# Substitutions at an antibody interface

The target is the right-handed beta helix domain-containing protein from Algibacter lectus.

Target sequence: MGGVHIKGTKNLLVKDCLFDENGTAGQEGFAHNMYLRRVYGAEVRDSRFLNSTSANGINISYSEDIKIYNCEMSGNYFRGVRAANTDGYLVYDCIVQNNGNVGDFS

Starting antibody Fv, numbered sequentially along each chain (H: marks heavy-chain residues, L: light-chain residues; target residues are unprefixed): VH: QVQLQQSGPGLVKPSQTLSLTCAISGDSSTGGEIELNWIRQSPSRGLEWLGRIEIYAGRSNDYALSVKSRITINPDTSKNQFSLQLNSVTPEDTAVYYCARLVMEGNDISEIWGQGTLVTVSS VL: DIQMTQSPSSLSASVGDRVTITCRASQTVYHLLAWYQQKPGKAPKLLIYAISKLESGVPSRFSGSGSGTDFTLTISSLQPEDFATYYCQQTYLYSTFGQGTKVEIK

This is the structural model for those sequences.
Amino acid sequence: MGGVHIKGTKNLLVKDCLFDENGTAGQEGFAHNMYLRRVYGAEVRDSRFLNSTSANGINISYSEDIKIYNCEMSGNYFRGVRAANTDGYLVYDCIVQNNGNVGDFS
Amino acid sequence: QVQLQQSGPGLVKPSQTLSLTCAISGDSSTGGEIELNWIRQSPSRGLEWLGRIEIYAGRSNDYALSVKSRITINPDTSKNQFSLQLNSVTPEDTAVYYCARLVMEGNDISEIWGQGTLVTVSS
Amino acid sequence: DIQMTQSPSSLSASVGDRVTITCRASQTVYHLLAWYQQKPGKAPKLLIYAISKLESGVPSRFSGSGSGTDFTLTISSLQPEDFATYYCQQTYLYSTFGQGTKVEIK
């Protein structure tokens, strides 16, 4: 169905998750497999973000200190990971492939 | 060359609904995250953010707590416009109202404001 | 709500002077701090976002600094066109503006 929208959180942990074929291009909510908005300190690991139908694997905005590792972001409509107005995000030890029309990173 | 043009009545009677429209011209790009905001300014309250709508692969609204029960912000993508409705107004809602459009792409931000509309709430 | 307090409320300075305006938040706003310039009868204009990043077309004599709760706008060499009122804004929790600082050239 829709992905996960996390807003206004500190010290977030996301692990051992599978997001697949999420995305609703609609009037409310967001179509990304995961959206981190105003998140301050996050660890995203050991997870897969696959085949978003109309958006990114992971979208990040207005956030700080986001680490994404040991993850797969594949087959998403736009990018595997996209960030805007975000300080200190790191993506490492990930498989990022076959993402859509605008490339794999922001 | 992006411009915001505001329209709407400048006089509204107490208990009625204040309605304003903001038209966006000169921009066909939709590649980044967009925020559409309404802000008002009065001598007694200064600059006061009222709310926004975020648009990027979906949409979400945020409203200031002080007006949340009375405010609605709606986009009209067919006309490249967005609107403000504020219900049940009182003279304390008298202010210059501004619309603003912010675009984010990566860490690059661009923001343009409309010209402002004085709205007086009076009998 | 997060209160934003500016100092001073007004100041007078000569062309060429270094002008410093401060803004204090009642709690941390992370990097989500902006500065605006407003001239009489005009809408505010964004000068600086994310504490220190200049909006396109803003003269390099404007700079921003600070962290957490304490922020500073500096005009390194005041010009006649800098006569205006300056506002800080936080966008971490909803949004609030400072009360403004009027800069008069004398």
């Amino acid at each position: 169905m829709g992905g996960v929208h996390i807003k206004g959180t500190k010290n977030l942990l996301v692990k051992d998750c599978l997001f697949d074929e999420n995305g609703t291009a609609g009037q409310e909510g967001f179509a990304h497999n995961m959206y981190l908005r105003r998140v301050y300190g996050a660890e995203v690991r050991d997870s897969r973000f696959l085949n978003s139908t109309s958006a990114n694997g992971i979208n990040i905005s207005y956030s700080e200190d986001i680490k994404i590792y040991n993850c797969e972001m594949s087959g998403n409509y736009f990018r595997g990971v996209r960030a805007a107005n975000t300080d200190g995000y790191l993506v490492y030890d990930c498989i990022v492939q076959n993402n859509g029309n605008v490339g794999d990173f922001s | 060359q992006v411009q915001l043009q505001q329209s709407g009545p400048g006089l509204v009677k107490p208990s009625q609904t204040l309605s304003l429209t903001c038209a966006i011209s000169g921009d066909s790009s939709t590649g980044g995250e967009i925020e559409l905001n309404w802000i008002r300014q009065s001598p007694s309250r200064g600059l006061e953010w009222l709310g926004r709508i975020e648009i990027y692969a979906g949409r979400s609204n945020d409203y200031a707590l002080s007006v949340k029960s009375r405010i609605t912000i709606n986009p009209d993508t067919s006309k490249n416009q967005f609107s403000l409705q504020l219900n049940s107004v009182t003279p304390e809602d008298t202010a210059v109202y501004y619309c603003a459009r912010l675009v984010m792409e990566g860490n690059d931000i661009s923001e343009i404001w409309g010209q402002g509309t004085l709205v007086t709430v009076s009998s | 709500d997060i209160q934003m307090t500016q100092s001073p409320s007004s100041l007078s300075a000569s062309v060429g002077d270094r002008v410093t305006i401060t803004c204090r938040a009642s709690q941390t706003v992370y990097h989500l701090l902006a500065w605006y310039q407003q001239k009489p009868g005009k809408a505010p204009k964004l000068l600086i976002y994310a504490i220190s990043k200049l909006e396109s077309g803003v003269p390099s004599r404007f700079s921003g600094s600070g962290s957490g709760t304490d922020f500073t706008l500096t005009i390194s060499s005041l010009q006649p066109e800098d006569f205006a009122t300056y506002y800080c804004q936080q966008t971490y929790l909803y949004s609030t503006f400072g009360q403004g600082t009027k800069v008069e050239i004398k």

All structures and binding outcomes here are computed predictions, untested by experiment.

## Trial 1

H:Met104 lies against Tyr62, Ala84 and Asn85, while L:Tyr30 hydrogen-bonds to Lys10. True or false: H:M104V + L:Y30F binds less tightly than the starting parent sequence?

Prediction: True, it binds less tightly. Valine reaches only Tyr62, and phenylalanine lacks the hydroxyl for Lys10. Either loss could be responsible.

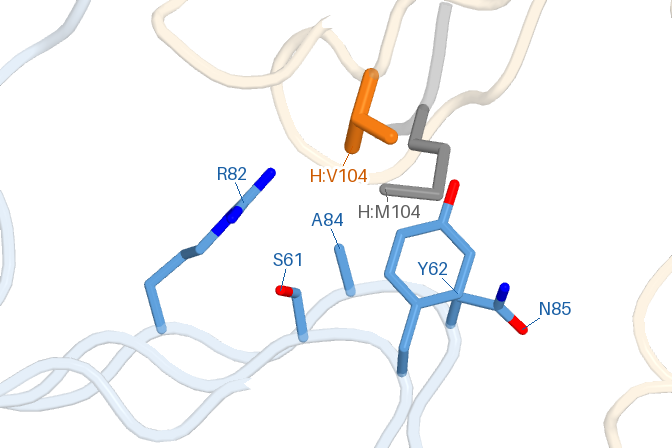
H:M104V near Tyr62, Ala84 and Asn85, with the old side chain gray, the new one orange and target residues blue. Dashes in these pictures mark polar contacts in a single prediction; the description keeps to bonds found in a majority of the models.

## Trial 2

H:Arg59 touches Gln27 and Gly29; H:Asn107 has no lasting contact. Would H:R59W + H:N107D strengthen the grip?

Prediction: No, binding stays roughly where it was. Tryptophan lets go of the target and aspartate grazes Ala83 and Ala84, suggesting the arginine's contacts are dispensable. The parent sequence stays.

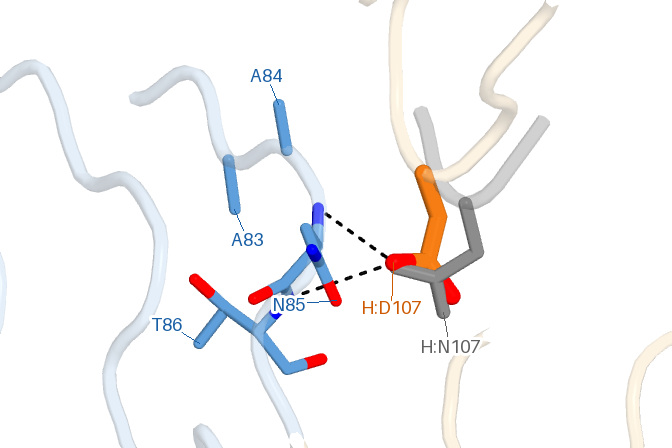
H:N107D near Ala83, Ala84 and Asn85.

## Trial 3

H:Glu35 pairs with Arg37 and hydrogen-bonds to Tyr62; H:Tyr56 rests against His32, Asn59 and Arg82. Does H:E35R + H:Y56K make the binder less effective?

Prediction: Yes, far less effective. No reliable bound arrangement emerges. Both substitutions bring positive charge toward target arginines, so repulsion is plausible.

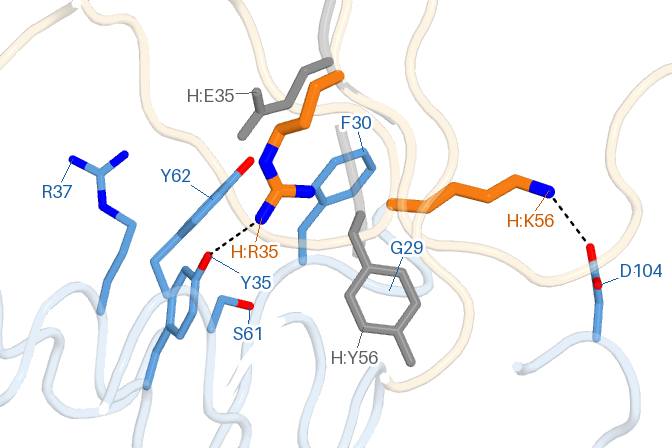
H:E35R + H:Y56K near Phe30, Tyr35, Arg37 and Tyr62.

## Trial 4

H:Arg52 sits near the similarly charged Arg37 and Arg38; H:Gly58 brushes Gly29 and Phe30. Is H:R52K + H:G58S better, worse or a tie?

Prediction: A tie, and neither substitution is kept. Lysine leaves positive charge beside Arg38, and serine finds no stable partner. Lys7 trades its salt bridge with H:Asp62 for a hydrogen bond with H:Tyr56, so gains and losses may cancel.

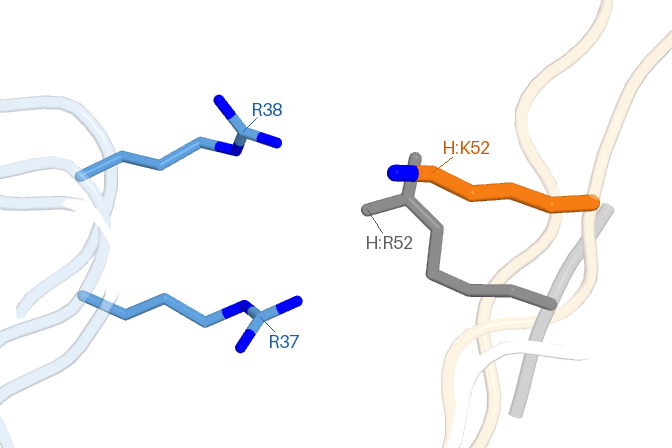
H:R52K beside Arg37 and Arg38.

## Trial 5

H:Glu54 bonds with Arg37 and Tyr35, and L:Leu32 leans on Tyr62. Can you tell whether H:E54R + L:L32T damages the interface?

Prediction: Yes, binding likely suffers badly. The antibody cannot be placed with confidence. Reversing a charge beside Arg37 is a likely cause, though shortening the leucine may contribute.

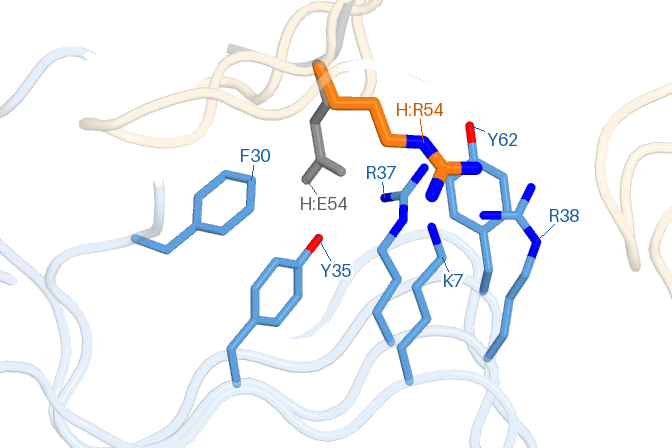
H:E54R overlaid on the parent pose, near Lys7, Tyr35 and Arg37.

## Trial 6

H:Tyr56 contacts His32, Asn56, Asn59 and Arg82; L:Tyr92 meets Tyr40 and, through its backbone, Arg38. True or false: H:Y56T + L:Y92L binds less tightly than the parent sequence?

Prediction: False; it binds more tightly and becomes the parent sequence. Leucine preserves the light-chain contacts, while threonine only skims Phe30. H:Ser60 gains a hydrogen bond to Arg37, and the H:Asn61 backbone to Lys7, although H:Glu54 loses its Arg37 salt bridge. Less bulk may let CDR-H2 settle differently, but neither substitution is tested alone.

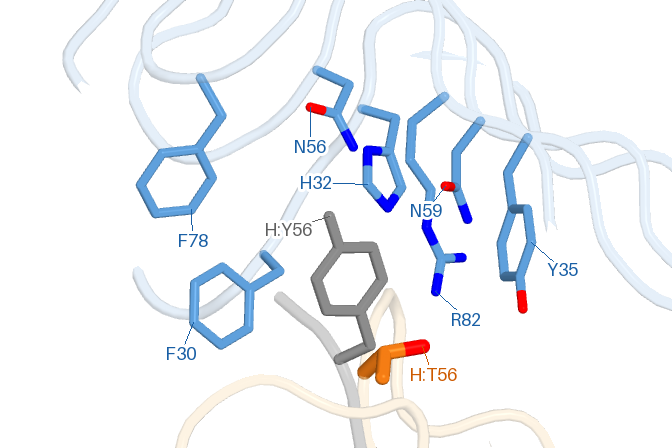
H:Y56T near Phe30, His32, Asn59 and Arg82.

## Trial 7

H:Glu33 now hydrogen-bonds to Tyr35, Asn59 and Ser61 and pairs with Arg82; H:Ala57 touches Tyr35. Would H:E33D + H:A57G strengthen the grip?

Prediction: No, it weakens the grip. Aspartate keeps only the salt bridge, probably being too short for the other partners. Glycine exchanges Tyr35 packing for a backbone bond with Phe30.

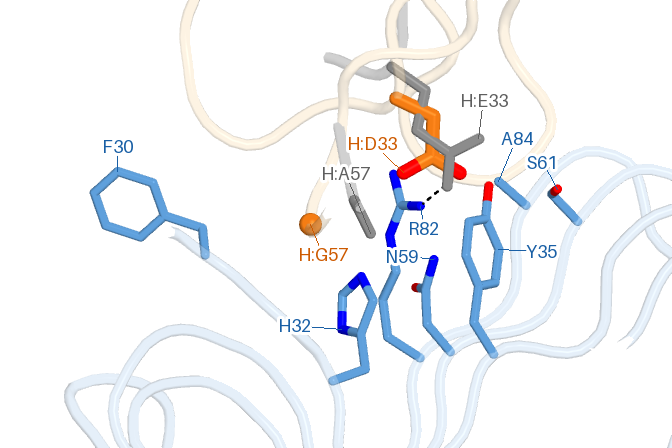
H:E33D + H:A57G near Tyr35, Asn59, Ser61 and Arg82.

## Trial 8

L:His31 hydrogen-bonds to Glu64 and Asn85 and touches Asp87; L:Leu93 lies against Lys7, Gly8 and Arg38. Does L:H31E + L:L93F make the binder less effective?

Prediction: Yes, much less effective. The modelled complex is too uncertain to read contacts from, but Glu64 and Asp87 would plausibly repel the glutamate.

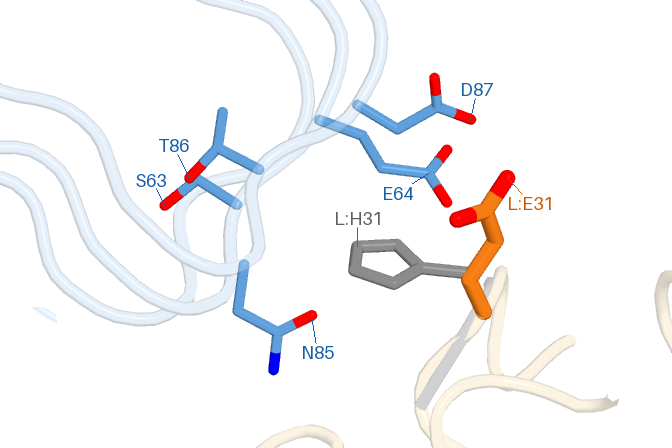
L:H31E overlaid on the parent pose, near Glu64, Asn85 and Asp87.

## Trial 9

H:Ile55 makes no consistent contact, while H:Met104 spans Tyr62, Ala84 and Asn85. Is H:I55L + H:M104Q better, worse or a tie?

Prediction: Far worse. Glutamine bonds to Arg37 and Tyr62, leaving Ala84 and Asn85, and H:Glu33 loses its bonds to Asn59 and Ser61. That rearrangement may be the cost, and either substitution could drive it.

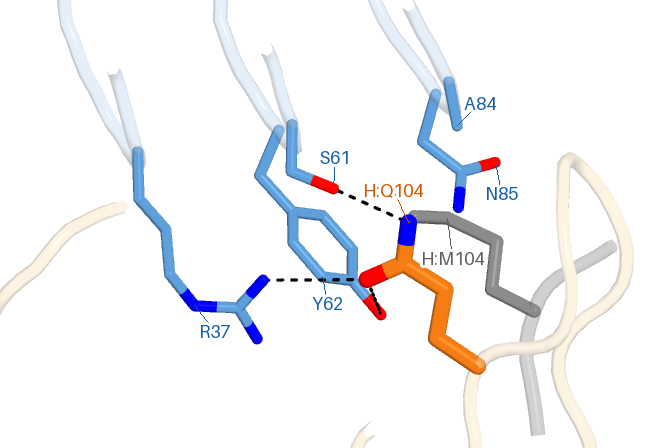
H:M104Q near Arg37, Tyr62, Ala84 and Asn85.

## Trial 10

L:His31 engages Glu64, Asn85 and Asp87, and the L:Thr91 backbone bonds to Arg38. Can you tell whether L:H31N + L:T91Q damages the interface?

Prediction: Yes, binding likely suffers greatly. Glutamine preserves the backbone bond, but asparagine bonds only to Asp87. Losing histidine's polar network and ring packing seems the likelier cause.

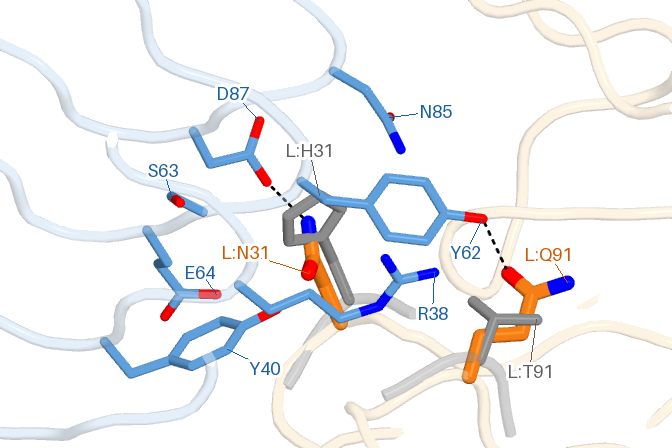
L:H31N + L:T91Q near Arg38, Glu64, Asn85 and Asp87.

## Trial 11

L:Tyr30 rests on Tyr40 and Glu64, while L:Thr91 holds Arg38 through its backbone. True or false: L:Y30T + L:T91I binds less tightly than the parent sequence?

Prediction: True, far less tightly. With no trustworthy bound structure, contacts cannot explain the result, though lost aromatic packing is one possibility.

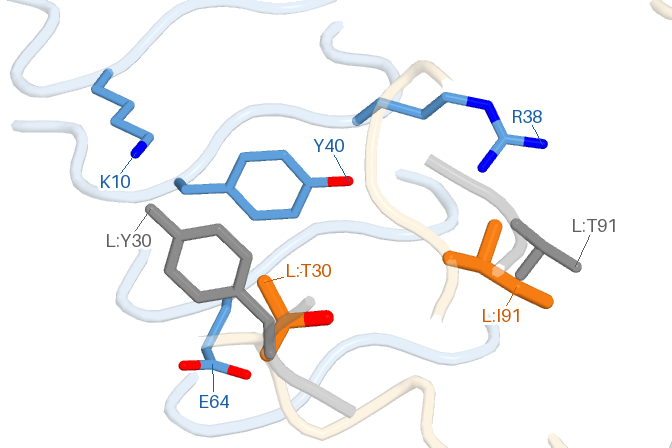
L:Y30T + L:T91I near Lys10, Arg38, Tyr40 and Glu64.

## Trial 12

H:Met104 covers Tyr62, Ala84 and Asn85; H:Gly106 just reaches Arg82, Ala84 and Asn85. Would H:M104Q + H:G106D strengthen the grip?

Prediction: Yes, it strengthens binding, and both substitutions join the parent sequence. Aspartate forms salt bridges with Arg79 and Arg82. Glutamine retains methionine's packing and adds a hydrogen bond to Asn85. Since the same glutamine appears in trial 9, its companion matters, and the new charge pairing plausibly supplies the gain.

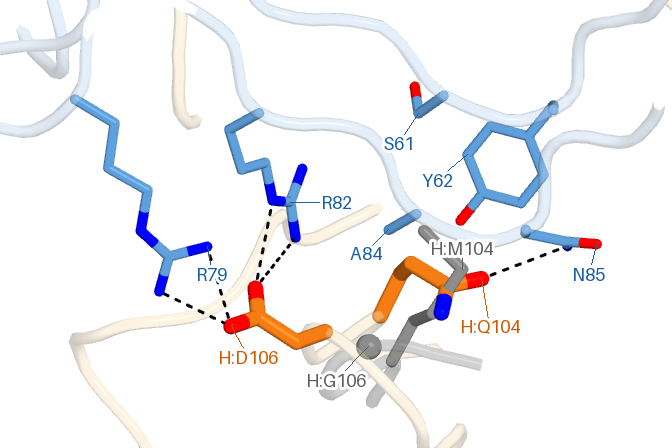
H:M104Q + H:G106D near Tyr62, Arg79, Arg82 and Asn85.

## Trial 13

H:Glu33 bonds with Tyr35, Asn59, Ser61 and Arg82; H:Asp106 pairs with Arg79 and Arg82. Does H:E33S + H:D106W make the binder less effective?

Prediction: Yes, far less effective. Serine merely grazes Tyr35, and tryptophan lies against Arg79. Such packing apparently cannot replace the acids' salt bridges and hydrogen bonds.

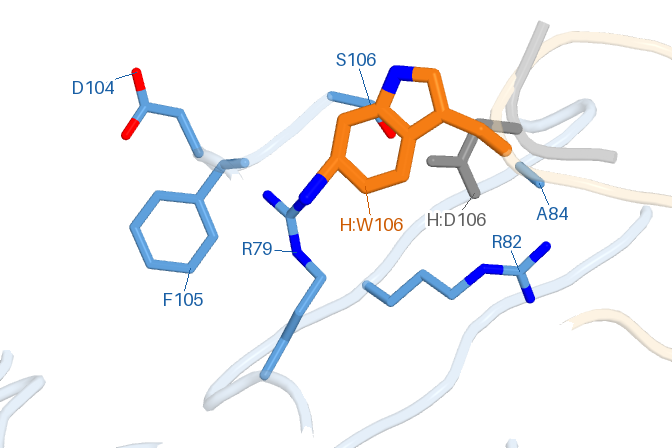
H:D106W near Arg79 and Arg82.

## Trial 14

The L:Thr91 backbone bonds to Arg38, and L:Leu93 nestles against Lys7, Gly8 and Arg38. Is L:T91Y + L:L93D better, worse or a tie?

Prediction: Much worse. Tyrosine keeps the backbone bond, but aspartate hardly reaches Arg38 and forms no salt bridge. This spot may need packing despite its basic neighbors, though tyrosine's bulk could also hurt.

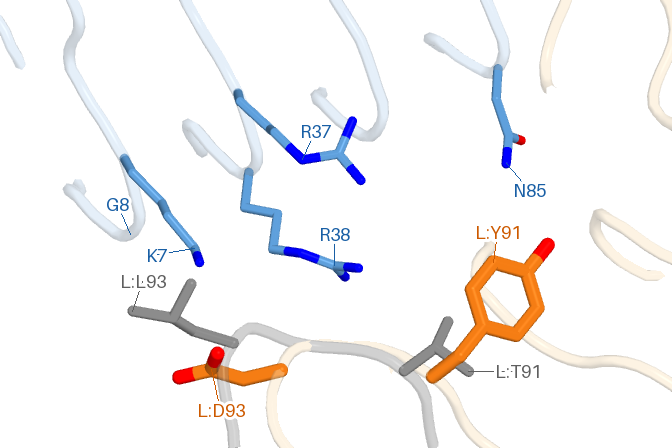
L:T91Y + L:L93D near Lys7, Gly8 and Arg38.

## Trial 15

H:Asp106 bridges Arg79 and Arg82, and L:Tyr30 touches Tyr40 and Glu64. Can you tell whether H:D106S + L:Y30R damages the interface?

Prediction: Yes, binding likely suffers. Serine gives up the salt bridges. The new arginine pairs with Glu64 but also approaches Lys10, where repulsion may offset the benefit.

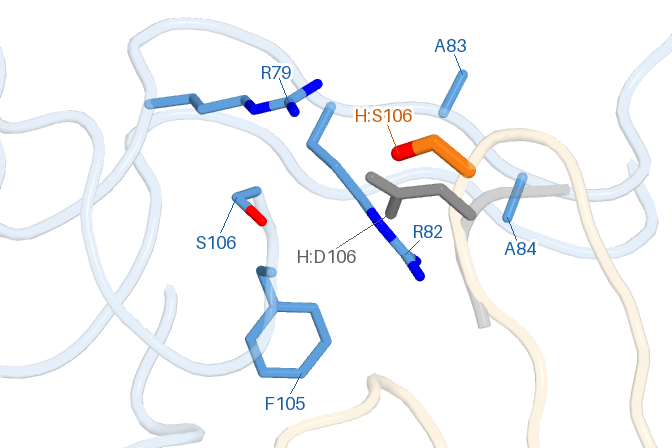
H:D106S near Arg79, Arg82 and Ala84.

## Trial 16

H:Gly58 brushes Glu28, while L:Leu93 contacts Lys7, Gly8 and Arg38. True or false: H:G58V + L:L93F binds less tightly than the parent sequence?

Prediction: True, it binds less tightly. Valine reaches His5, and phenylalanine keeps Gly8 but trades Lys7 and Arg38 for Lys10 and Tyr40. The ring may fit less well, or valine may strain its loop.

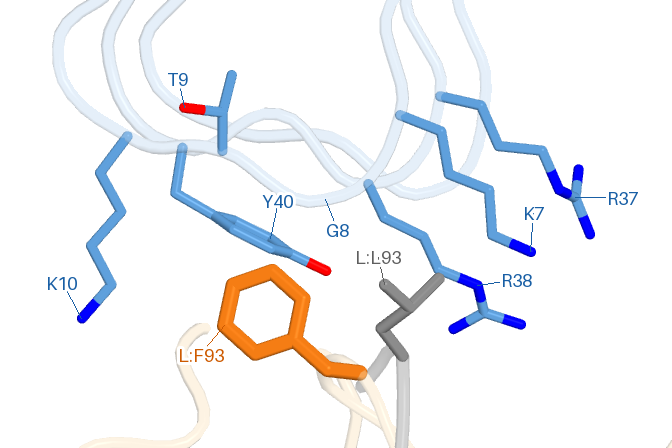
L:L93F near Lys7, Gly8, Lys10, Arg38 and Tyr40.

## Trial 17

H:Ser60 hydrogen-bonds to Lys7 and Arg37, and L:His31 to Glu64 and Asn85. Would H:S60W + L:H31F strengthen the grip?

Prediction: No, it weakens the grip sharply. Tryptophan leans on Lys7, and phenylalanine covers the patch around Glu64 and Asn85, but neither keeps the hydrogen bonds. Covering polar groups without satisfying them is probably costly.

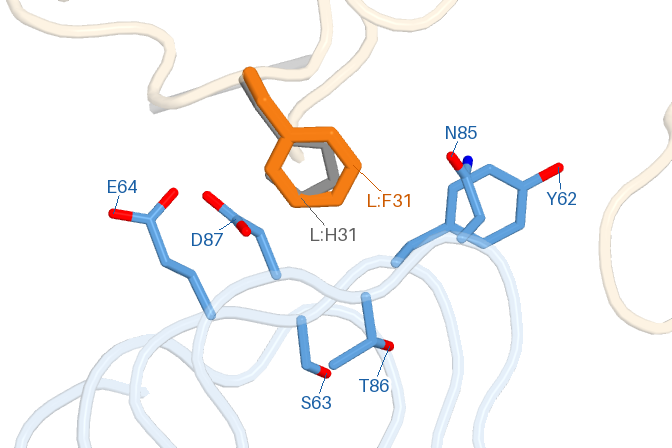
L:H31F near Ser63, Glu64, Asn85 and Asp87.

## What the predictions favor

The best design comes from trial 12 and carries H:Y56T + H:M104Q + H:G106D + L:Y92L. Its predicted binding is far better than the starting antibody's, with moderate confidence in the modelled interface.

Final sequence: VH: QVQLQQSGPGLVKPSQTLSLTCAISGDSSTGGEIELNWIRQSPSRGLEWLGRIEITAGRSNDYALSVKSRITINPDTSKNQFSLQLNSVTPEDTAVYYCARLVQEDNDISEIWGQGTLVTVSS VL: DIQMTQSPSSLSASVGDRVTITCRASQTVYHLLAWYQQKPGKAPKLLIYAISKLESGVPSRFSGSGSGTDFTLTISSLQPEDFATYYCQQTLLYSTFGQGTKVEIK

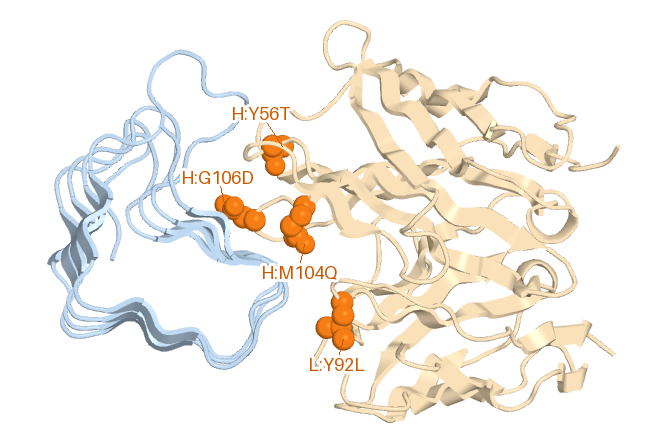
The final complex, with the target pale blue, the binder pale orange and substituted side chains as orange spheres.

The predictions favor acids facing the target's arginines: H:Glu35 at Arg37 and Arg38, H:Asp62 at Lys7 and Arg37, H:Asp106 at Arg79 and Arg82, and H:Glu33 at Arg82, where glutamate's length also reaches Tyr35, Asn59 and Ser61.

The patch of Glu64, Asn85 and Asp87 appears to prefer a ring that can hydrogen-bond, L:His31, with the long, polar H:Gln104 meeting Asn85 alongside it. Packing comes from aromatic L:Tyr30 and aliphatic L:Leu92 and L:Leu93, while small, polar H:Thr56 and H:Ser60 seem to suit CDR-H2.

Because substitutions come in pairs, these preferences are inferences. The predictions argue against adding positive charge near Arg37, placing an acid at L:31, shortening H:Glu33, enlarging L:Thr91, or trading hydrogen bonds and salt bridges for aromatic bulk.